Tuning a helical minibinder against a Mesorhizobium J domain protein

The target, a J domain-containing protein from an unclassified Mesorhizobium (possibly one domain of it): MTFVDYYELLEISPRATPETIERIFRYFAKRYHPDNRETGDERRFSDLVEAHNTLKDPATRAQYDIHYREYLGHQRETAQEASDPRVVEKDMIVQDRVLSLLCMKRRQDVNNPGIGDEELERLSGCPREHLEFHLWYLKAKGFIGRTENGTFAITVQGIDRAYSERQESRPVATRLLESTAS

The starting binder, a minibinder of 69 residues: MARFDEAFSPEELREFLERLEEQDRLYDEALANGDPPEEIERIRQEMRSFFEKIMRRWDRYLREARERR

In silico complex, binder last:
């Protein structure tokens, strides 16, 4: 099944408010409605309705956004796990992903090792709300810390954790996610 | 703006961390001991249940904060 970018379809930001989503949907729905003799387009109208039905409800939008963030992560960095965001392994996968990203940043840029909250959200594919929990937890464990600029950077303890997790849990977690996603 | 550590008291945060660390320890021990898959899955379910409880309270806090704006 192909992932559909509803935000691109509606020509809005993924951060758009519910009010903006509703306003834009109404505009495009009128324009592409099959009854509109000049601009009607049944296929586009059906796609718009599908996007609106998903994005208008907070619960289904939150679920969609998990897949959306994973889709963006795939495009930037090759392949992670399966795209099932609701599986038991979700918090461990996100935390490993954050540590890996920060480890790479420190290796690439010793003088500026941090990544900001918004960039971590985009790169990890984790919704802001869940990411805030994971950042709190990783910081509380001493695996990451805030820099003077307010970004997050990995610590020596975090690097050690990232290396110890690579050999045992990733293949098993990926297999479990794949088997439950279908 | 809204940070996770703003939604809960310091005591609640300490309790969350203690519980999460205990769950991590139990999970790691079960793997190291070669415990049966059923026991591993039970530990995962408890971890998920507690995580979801935390996230539900966090989601409520975020929703209430947004309504104040």
């Amino acid at each position: 099944m192909t992932f559909v970018d509803y935000y691109e379809l509606l020509e809005i930001s993924p951060r758009a408010t519910p009010e903006t989503i509703e306003r834009i949907f109404r505009y495009f729905a009128k324009r592409y409605h099959p009854d509109n003799r000049e601009t009607g387009d049944e296929r586009r109208f059906s796609d718009l309705v599908e996007a609106h039905n998903t994005l208008k409800d907070p619960a289904t939008r939150a679920q969609y956004d998990i897949h959306y963030r994973e889709y963006l992560g795939h495009q930037r960095e090759t392949a992670q796990e399966a795209s099932d965001p609701r599986v038991v392994e979700k918090d461990m996968i996100v935390q490993d992903r954050v540590l890996s990203l920060l480890c790479m940043k420190r290796r690439q840029d010793v003088n500026n090792p941090g990544i900001g909250d918004e960039e971590l959200e985009r790169l990890s594919g984790c919704p802001r709300e869940h990411l805030e929990f994971h950042l709190w937890y990783l910081k509380a464990k001493g695996f990451i810390g805030r820099t003077e600029n307010g970004t997050f950077a990995i610590t020596v303890q975090g690097i050690d954790r990232a290396y110890s997790e690579r050999q045992e849990s990733r293949p098993v977690a990926t297999r479990l996610l794949e088997s439950t996603a279908s | 703006m809204a940070r996770f550590d703003e939604a809960f008291s310091p005591e609640e945060l300490r309790e969350f961390l203690e519980r999460l660390e205990e769950q991590d320890r139990l999970y790691d021990e079960a793997l190291a001991n070669g415990d049966p898959p059923e026991e591993i899955e039970r530990i995962r379910q408890e971890m998920r249940s507690f995580f979801e409880k935390i996230m539900r309270r966090w989601d409520r806090y975020l929703r209430e904060a947004r309504e104040r704006r």

The site lay on the target's helices. In the starting model, the target's Phe133, Trp136 and Tyr137 formed an aromatic patch, with the acidic Asp91, Glu129 and Glu132 and the basic Lys141 around it. The binder approached with three helices, the third reaching across to the target's Val88 and Glu89.

Every structure and outcome here came from a computer prediction, and none was measured in an assay. Each mutant was built on the best design so far, the incumbent, and compared with it. Mutated positions always belong to the binder.

1. Leu17 to Ile. Predicted affinity decreased sharply. In the binder's second helix, Leu17 had rested against the target's Tyr137, Ala140 and Lys141, but the mutant could not be placed on the target with confidence. Isoleucine is just as hydrophobic and branches closer to the backbone, so shape may have mattered in this starting pose, though there were no new contacts to confirm it.

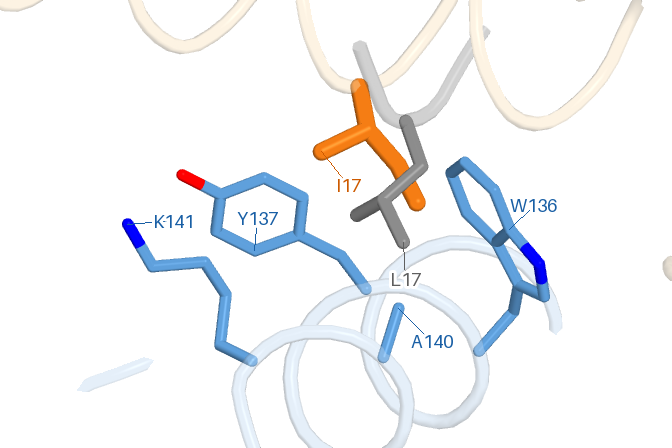
Leu17 to Ile beside the target's Trp136, Tyr137, Ala140 and Lys141, with the old side chain in gray, the new one in orange and target residues in blue. Dashes in these pictures mark polar contacts in a single prediction; some don't hold up in repeat predictions, and the text doesn't count them.

2. Ala2 to Gln, Leu17 to Ser and Arg44 to Asp. Together these caused a large decrease in predicted affinity, and the model found no reliable pose. Ala2 had only grazed the target's Glu132. Serine removed most of the greasy side chain at position 17, while aspartate put a negative charge where Arg44 had formed a salt bridge with the target's Glu89. Either could have hurt, and their effects could not be separated.

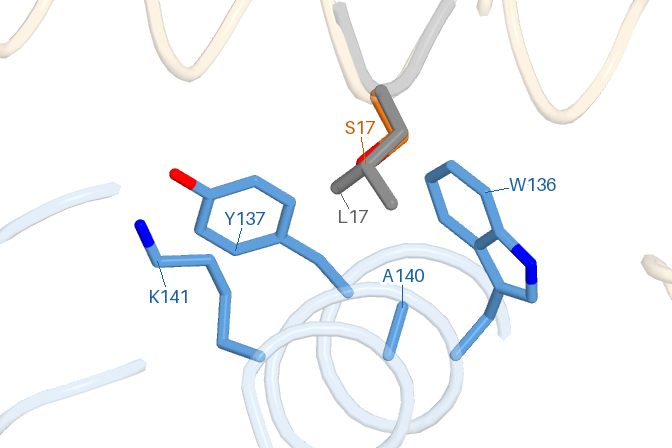
Leu17 to Ser, laid onto the incumbent's pose, near the target's Trp136, Tyr137, Ala140 and Lys141.

3. Ala2 to Arg and Leu62 to Lys. Predicted affinity decreased. Leu62, late in the third helix, had lain against the target's Glu129, and Ala2 was at the edge of the site near Glu132. Positive charges might seem suited to these acidic neighbors, but the mutant's placement was too uncertain to show any pairing or to explain the loss.

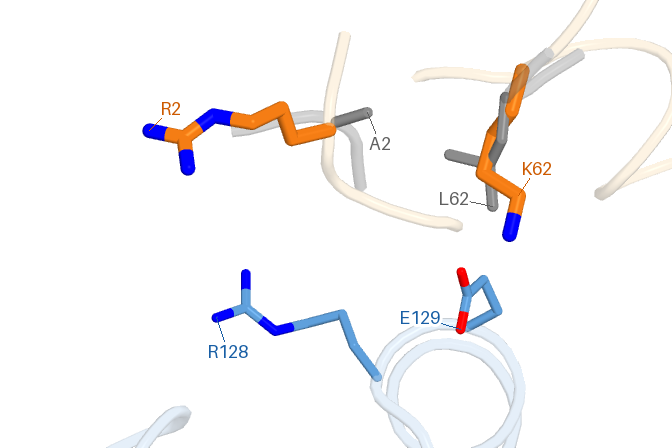
Leu62 to Lys and Ala2 to Arg, laid onto the incumbent's pose, with the target's Arg128 and Glu129.

4. Tyr27 to Phe and Trp58 to Asn. The pair decreased predicted affinity steeply and left the binding position unresolved. Tyr27 had made only glancing contact with the target's Met92. Trp58 had done more, lying against the target's Glu132 and hydrogen bonding to the backbone of Glu129. Asparagine can also donate a hydrogen bond, but has far less reach and surface, which made it the likelier cause.

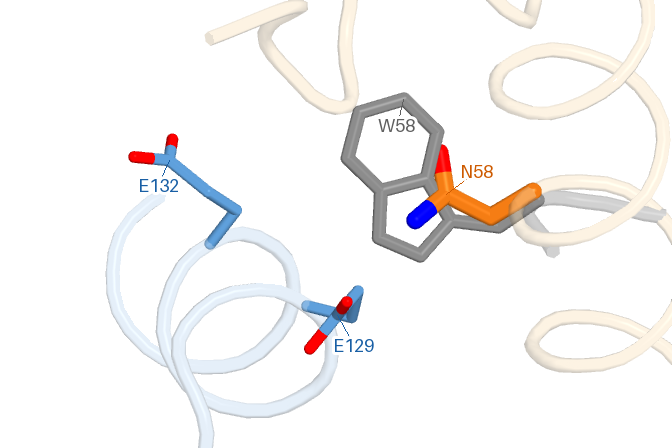
Trp58 to Asn, laid onto the incumbent's pose, with the target's Glu129 and Glu132.

5. Trp58 to Tyr and Arg66 to Tyr. Predicted affinity increased, and this mutant became the incumbent. Tyr58 traded the tryptophan's contacts, now leaning on the target's Glu129 and hydrogen bonding to Glu132. A ring tipped with a hydroxyl plausibly suits this acidic edge, offering both surface and a donor. Position 66 made no lasting contact before or after. The binder also shifted, bringing its Leu20 onto the target's Trp136 and losing the salt bridge from its Arg44, so the gain could not be assigned to one contact.

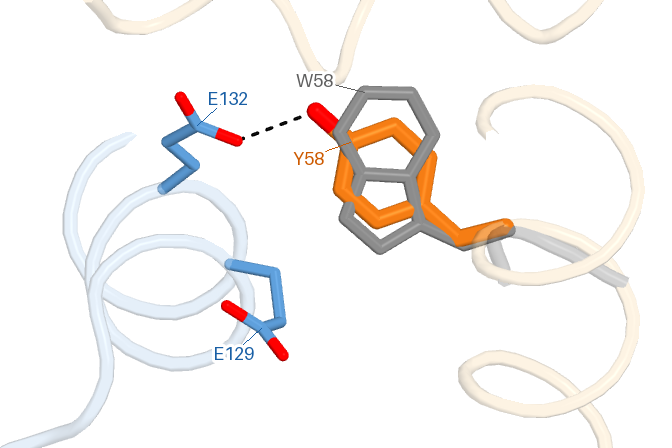
Trp58 to Tyr, with the old binder laid onto the new pose, beside the target's Glu129 and Glu132.

6. Pro37 to Met, Phe51 to Asp and Leu62 to Phe. A large decrease in predicted affinity followed, with no trustworthy pose. Pro37 had been clear of the target, and Leu62 by now only brushed its Glu129. Phe51, however, had sat against the target's Asp91, His130 and Phe133. Aspartate would remove that ring and bring a negative charge close to Asp91, probably the most damaging of the three changes.

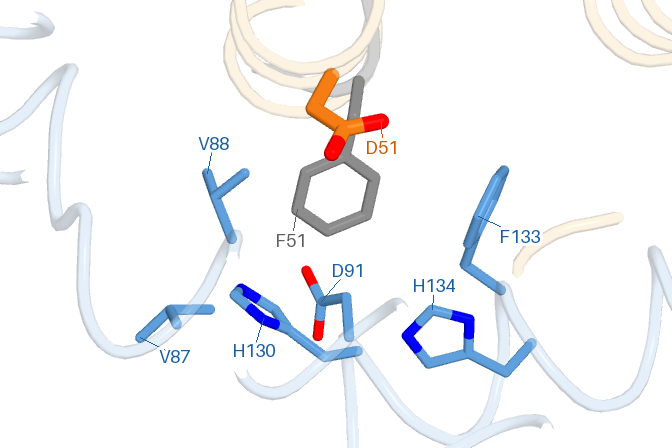
Phe51 to Asp, laid onto the incumbent's pose, among target residues including Val88, Asp91, His130 and Phe133.

7. Asp5 to Glu, Glu52 to Leu and Asp59 to Tyr. This combination increased predicted affinity and was carried forward. Asp59 had hovered near the target's Glu129; in a shifted pose, Tyr59 lay against Arg76 and Glu129 and hydrogen bonded to His130. Position 52 went from skimming the target's Val88 to resting on Glu81, while Glu5 touched Trp136 and Lys139 only lightly. Replacing two carboxylates with larger or greasier neutral side chains may have suited this acid-rich surface, though no mutation was tested alone.

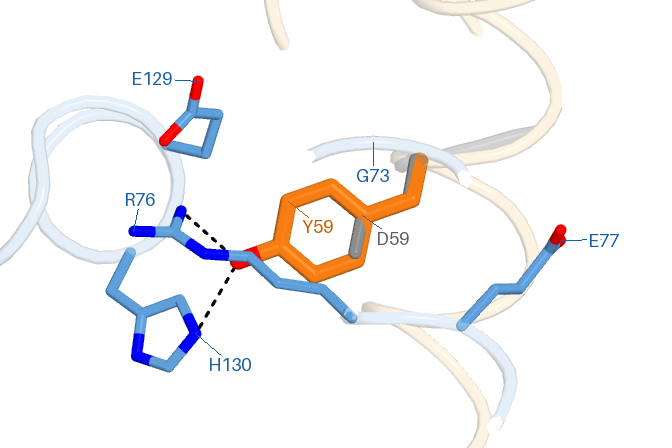
Asp59 to Tyr, with the old binder laid onto the new pose, near the target's Arg76, Glu77, Glu129 and His130.

8. Met55 to Lys. On its own, this mutation increased predicted affinity, giving a new incumbent. Met55 had contacted the target's Glu129, His130 and Phe133. Lys55 stayed against Phe133 and formed a salt bridge with Asp91. Lysine probably fitted because its hydrocarbon stem could cover the ring while its charged tip reached the acid. The pose moved too: the binder's Phe16 met the target's Trp136 and its Gln45 met Ser83, while its Leu17 left Tyr137.

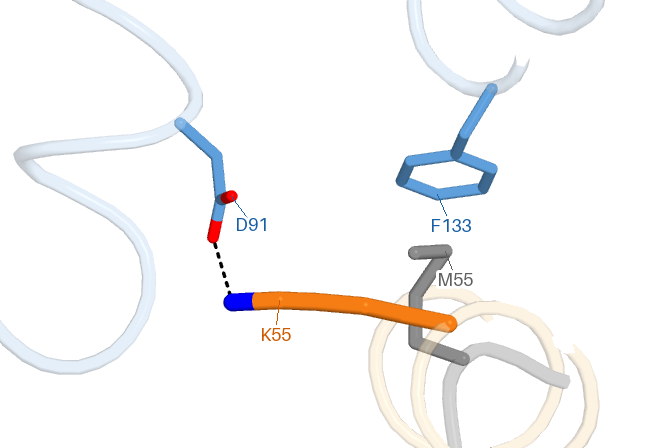
Met55 to Lys, with the old binder laid onto the new pose, beside the target's Asp91 and Phe133.

9. Ser9 to Thr, Glu21 to Arg and Arg56 to Tyr. Predicted affinity increased, and all three were kept. Positions 9 and 21 had no stable target contact in either form. Arg56 had hydrogen bonded to the target's Thr78 and formed a salt bridge with Glu81, whereas Tyr56 lay against both and hydrogen bonded to Glu81. The ring's broader contact may have outweighed an exposed salt bridge, although indirect effects of the other two mutations remained possible.

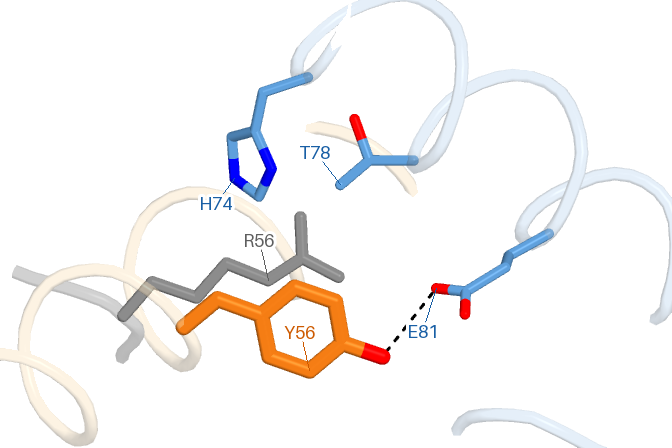
Arg56 to Tyr with the target's His74, Thr78 and Glu81.

10. Phe4 to Ala and Phe51 to Tyr. The result was a steep decrease in predicted affinity. In the first helix, Phe4 had covered the target's Glu132, Phe133 and Trp136, but alanine scarcely reached Trp136. Tyr51 kept the phenylalanine's contacts with the target's Val88, Asp91, Phe133 and Tyr137, added Met92, and hydrogen bonded to Asp91 and Gln95. The binder moved, and its Phe16 and Leu20 came off Trp136. The new hydrogen bonds apparently could not make up for the lost aromatic packing.

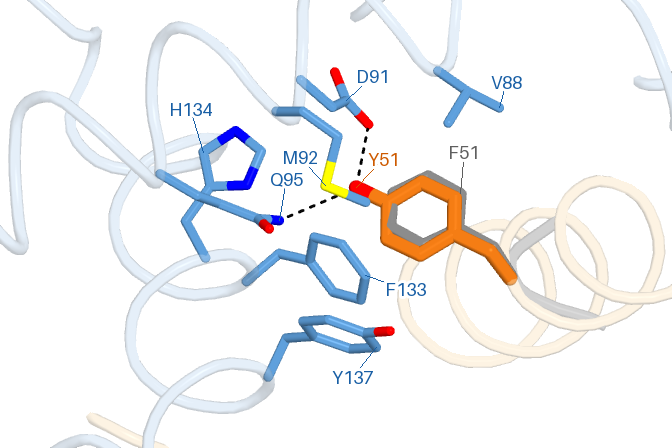
Phe51 to Tyr, with the old binder laid onto the new pose, among target residues including Asp91, Gln95, Phe133 and Tyr137.

11. Ala2 to Ile, Phe4 to Ala and Phe51 to Tyr. Predicted affinity decreased by a wide margin. Position 2 stayed away from the target, and Tyr51 made the same hydrogen bonds as in the previous mutant. Ala4 contacted the target's Trp136 but not Glu132 or Phe133. As the pose shifted, the binder's Phe16 and Leu20 again left Trp136, and its Ile54 left Phe133. The isoleucine offered no evident rescue.

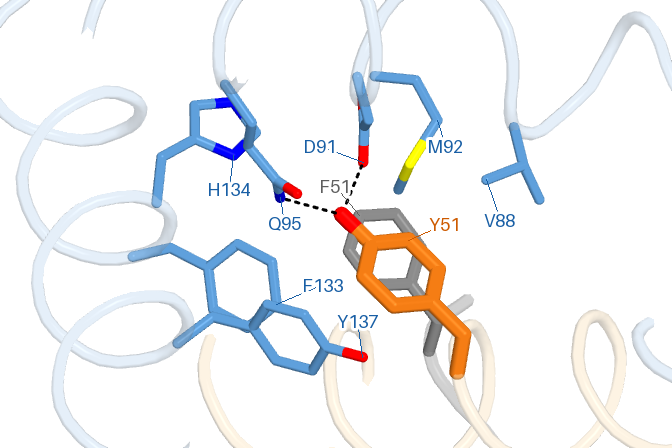
Phe51 to Tyr with the target's Val88, Asp91, Met92, Gln95, Phe133 and Tyr137.

12. Leu17 to Pro, Phe51 to Tyr and Arg63 to Glu. Predicted affinity was essentially unchanged, so the incumbent stayed. Tyr51 again hydrogen bonded to the target's Asp91 and Gln95, this time with Phe4 present, which pointed to Phe4 to Ala as the main cost in the previous two mutants. Position 63 remained off the interface. Pro17 touched the target's Trp136 as well as Ala140. Proline usually strains a helix, and the contacts did not explain its tolerance, though Leu17 had by now retained only Ala140 and may have mattered less than at the start.

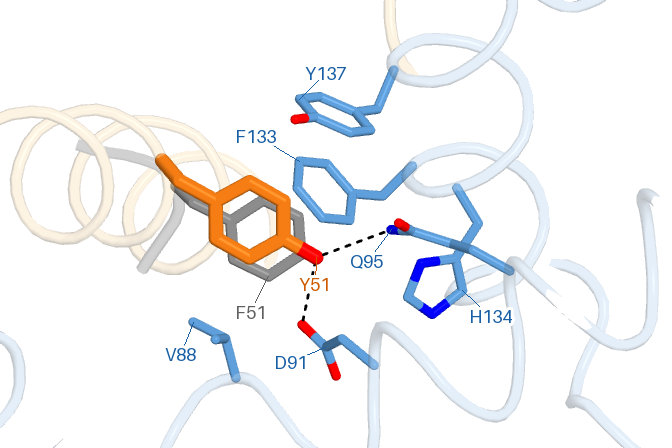
Phe51 to Tyr among the target's Val88, Asp91, Gln95, Phe133, His134 and Tyr137.

13. Met1 to Gly, Arg48 to Ile and Lys53 to Met. These decreased predicted affinity. Met1 and Lys53 gave up only faint contacts. Arg48 had stretched along the target's Ala82, Pro85 and Val88 and hydrogen bonded to the backbone of Ala82. Ile48 kept Val88 and found Leu177, but could not donate that bond. In the shifted pose, the binder's Leu52 and Tyr56 also lost the target's Thr78, suggesting that the arginine had helped hold this end of the interface.

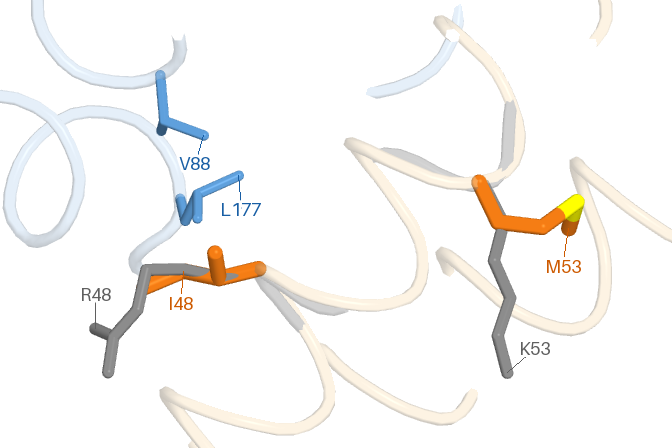
Arg48 to Ile and Lys53 to Met, with the old binder laid onto the new pose, and the target's Val88 and Leu177.

14. Asp24 to Gln and Leu52 to Ser. Here the decrease in predicted affinity was large. Asp24's salt bridge with the target's Lys141 became a hydrogen bond from a neutral side chain. Leu52 had nestled against the target's Thr78, Val87 and Val88, whereas the small, polar serine just grazed Ala82 and Val88. The binder shifted, and its Arg48 lost hold of Ala82. Both the missing charge pair and the uncovered hydrophobic patch could have contributed.

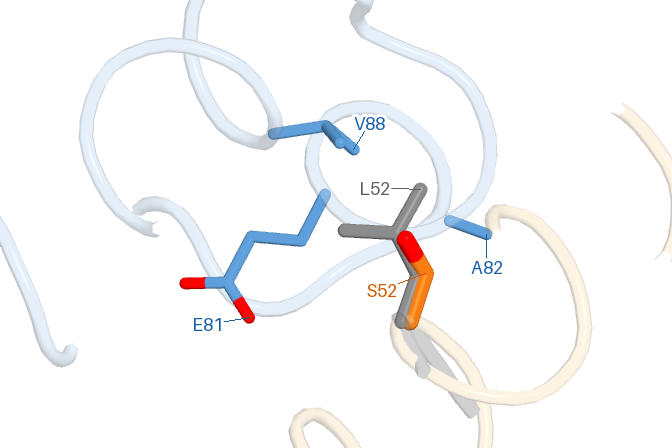
Leu52 to Ser, with the old binder laid onto the new pose, near the target's Glu81, Ala82 and Val88.

15. Phe16 to Tyr and Arg57 to Gly. Predicted affinity held about steady, and neither mutation was kept. Tyr16 lay against the target's Trp136 just as Phe16 had, so the ring seemed to do the work, with little added by a hydroxyl. Gly57 surrendered only a marginal contact with the target's Thr2.

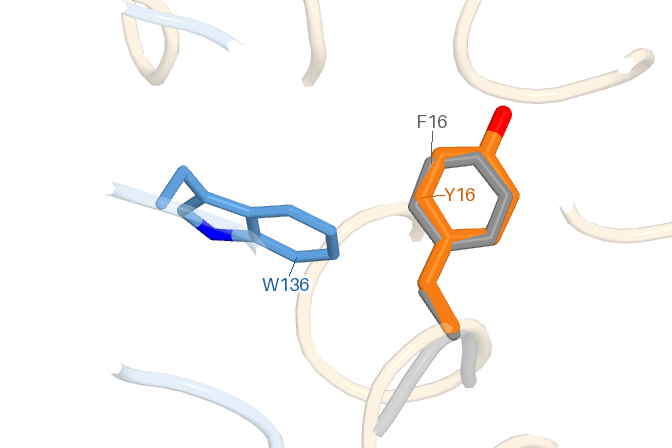
Phe16 to Tyr beside the target's Trp136.

16. Arg3 to Ala, Phe51 to Val and Arg57 to Gln. The three produced a marked decrease in predicted affinity. Both arginines had been peripheral, and position 57 had just tolerated glycine. Val51 still touched the target's Phe133 and Tyr137 but no longer reached Val88 or Asp91, and the pose moved. Valine was probably too short to span the two target helices, so hydrophobicity alone seemed insufficient here.

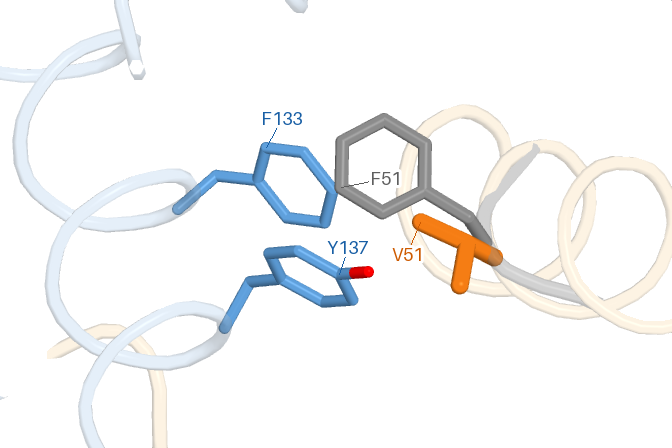
Phe51 to Val, with the old binder laid onto the new pose, beside the target's Phe133 and Tyr137.

17. Glu5 to Gln, Leu13 to Phe and Phe51 to Glu. Predicted affinity decreased heavily. Phe13 preserved the leucine's contact with the target's Trp136, while Gln5 touched it more lightly than Glu5 had. Glu51 hydrogen bonded to the target's Gln95 and kept Phe133 and Tyr137, but lost Val88 and Asp91. The binder shifted, and its Arg48 released Ala82. As with aspartate, an acid near Asp91 was probably a poor substitute for the ring.

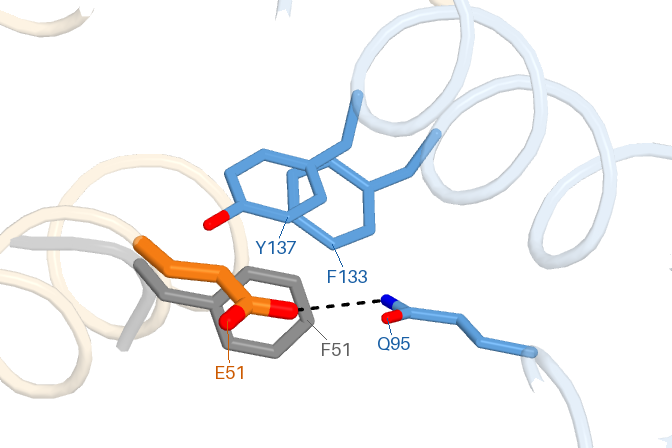
Phe51 to Glu, with the old binder laid onto the new pose, near the target's Gln95, Phe133 and Tyr137.

The best design overall was mutant 9, with a confidently modelled interface and predicted affinity far above the start. It carried Asp5 to Glu, Ser9 to Thr, Glu21 to Arg, Glu52 to Leu, Met55 to Lys, Arg56 to Tyr, Trp58 to Tyr, Asp59 to Tyr and Arg66 to Tyr.

Its sequence: MARFEEAFTPEELREFLERLREQDRLYDEALANGDPPEEIERIRQEMRSFFLKIKYRYYRYLREAYERR

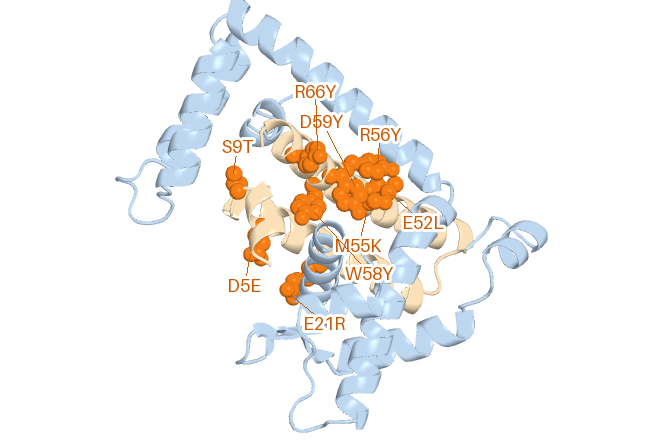
The whole final complex, with the target in pale blue, the binder in pale orange and side chains that differ from the start as orange spheres.

For this target, the predictions favor broad hydrophobic cover of its Phe133, Trp136 and Tyr137. The binder's Phe4 and an aromatic ring at position 51 appear central, supported by Leu13, Phe16, Leu20 and Ile54. Tyrosine appears tolerated at 16 and 51, with no evident advantage. Beside this core, a leucine at 52 suits the target's Val87 and Val88, and an arginine at 48 can reach the backbone of its Ala82.

Around the edge, the predictions favor lysine at 55 to pair with the target's Asp91, the only gain traced to a single mutation. They also favor designs with aspartate at 24 facing Lys141, and tyrosines at 56, 58 and 59 against Glu81, Glu132 and His130. They argue against small side chains at 4, 51, 52 or 58, acids at 51, and exchanging close packing for an extra hydrogen bond. Most of these preferences were inferred from mutations made in groups, and all await experiment.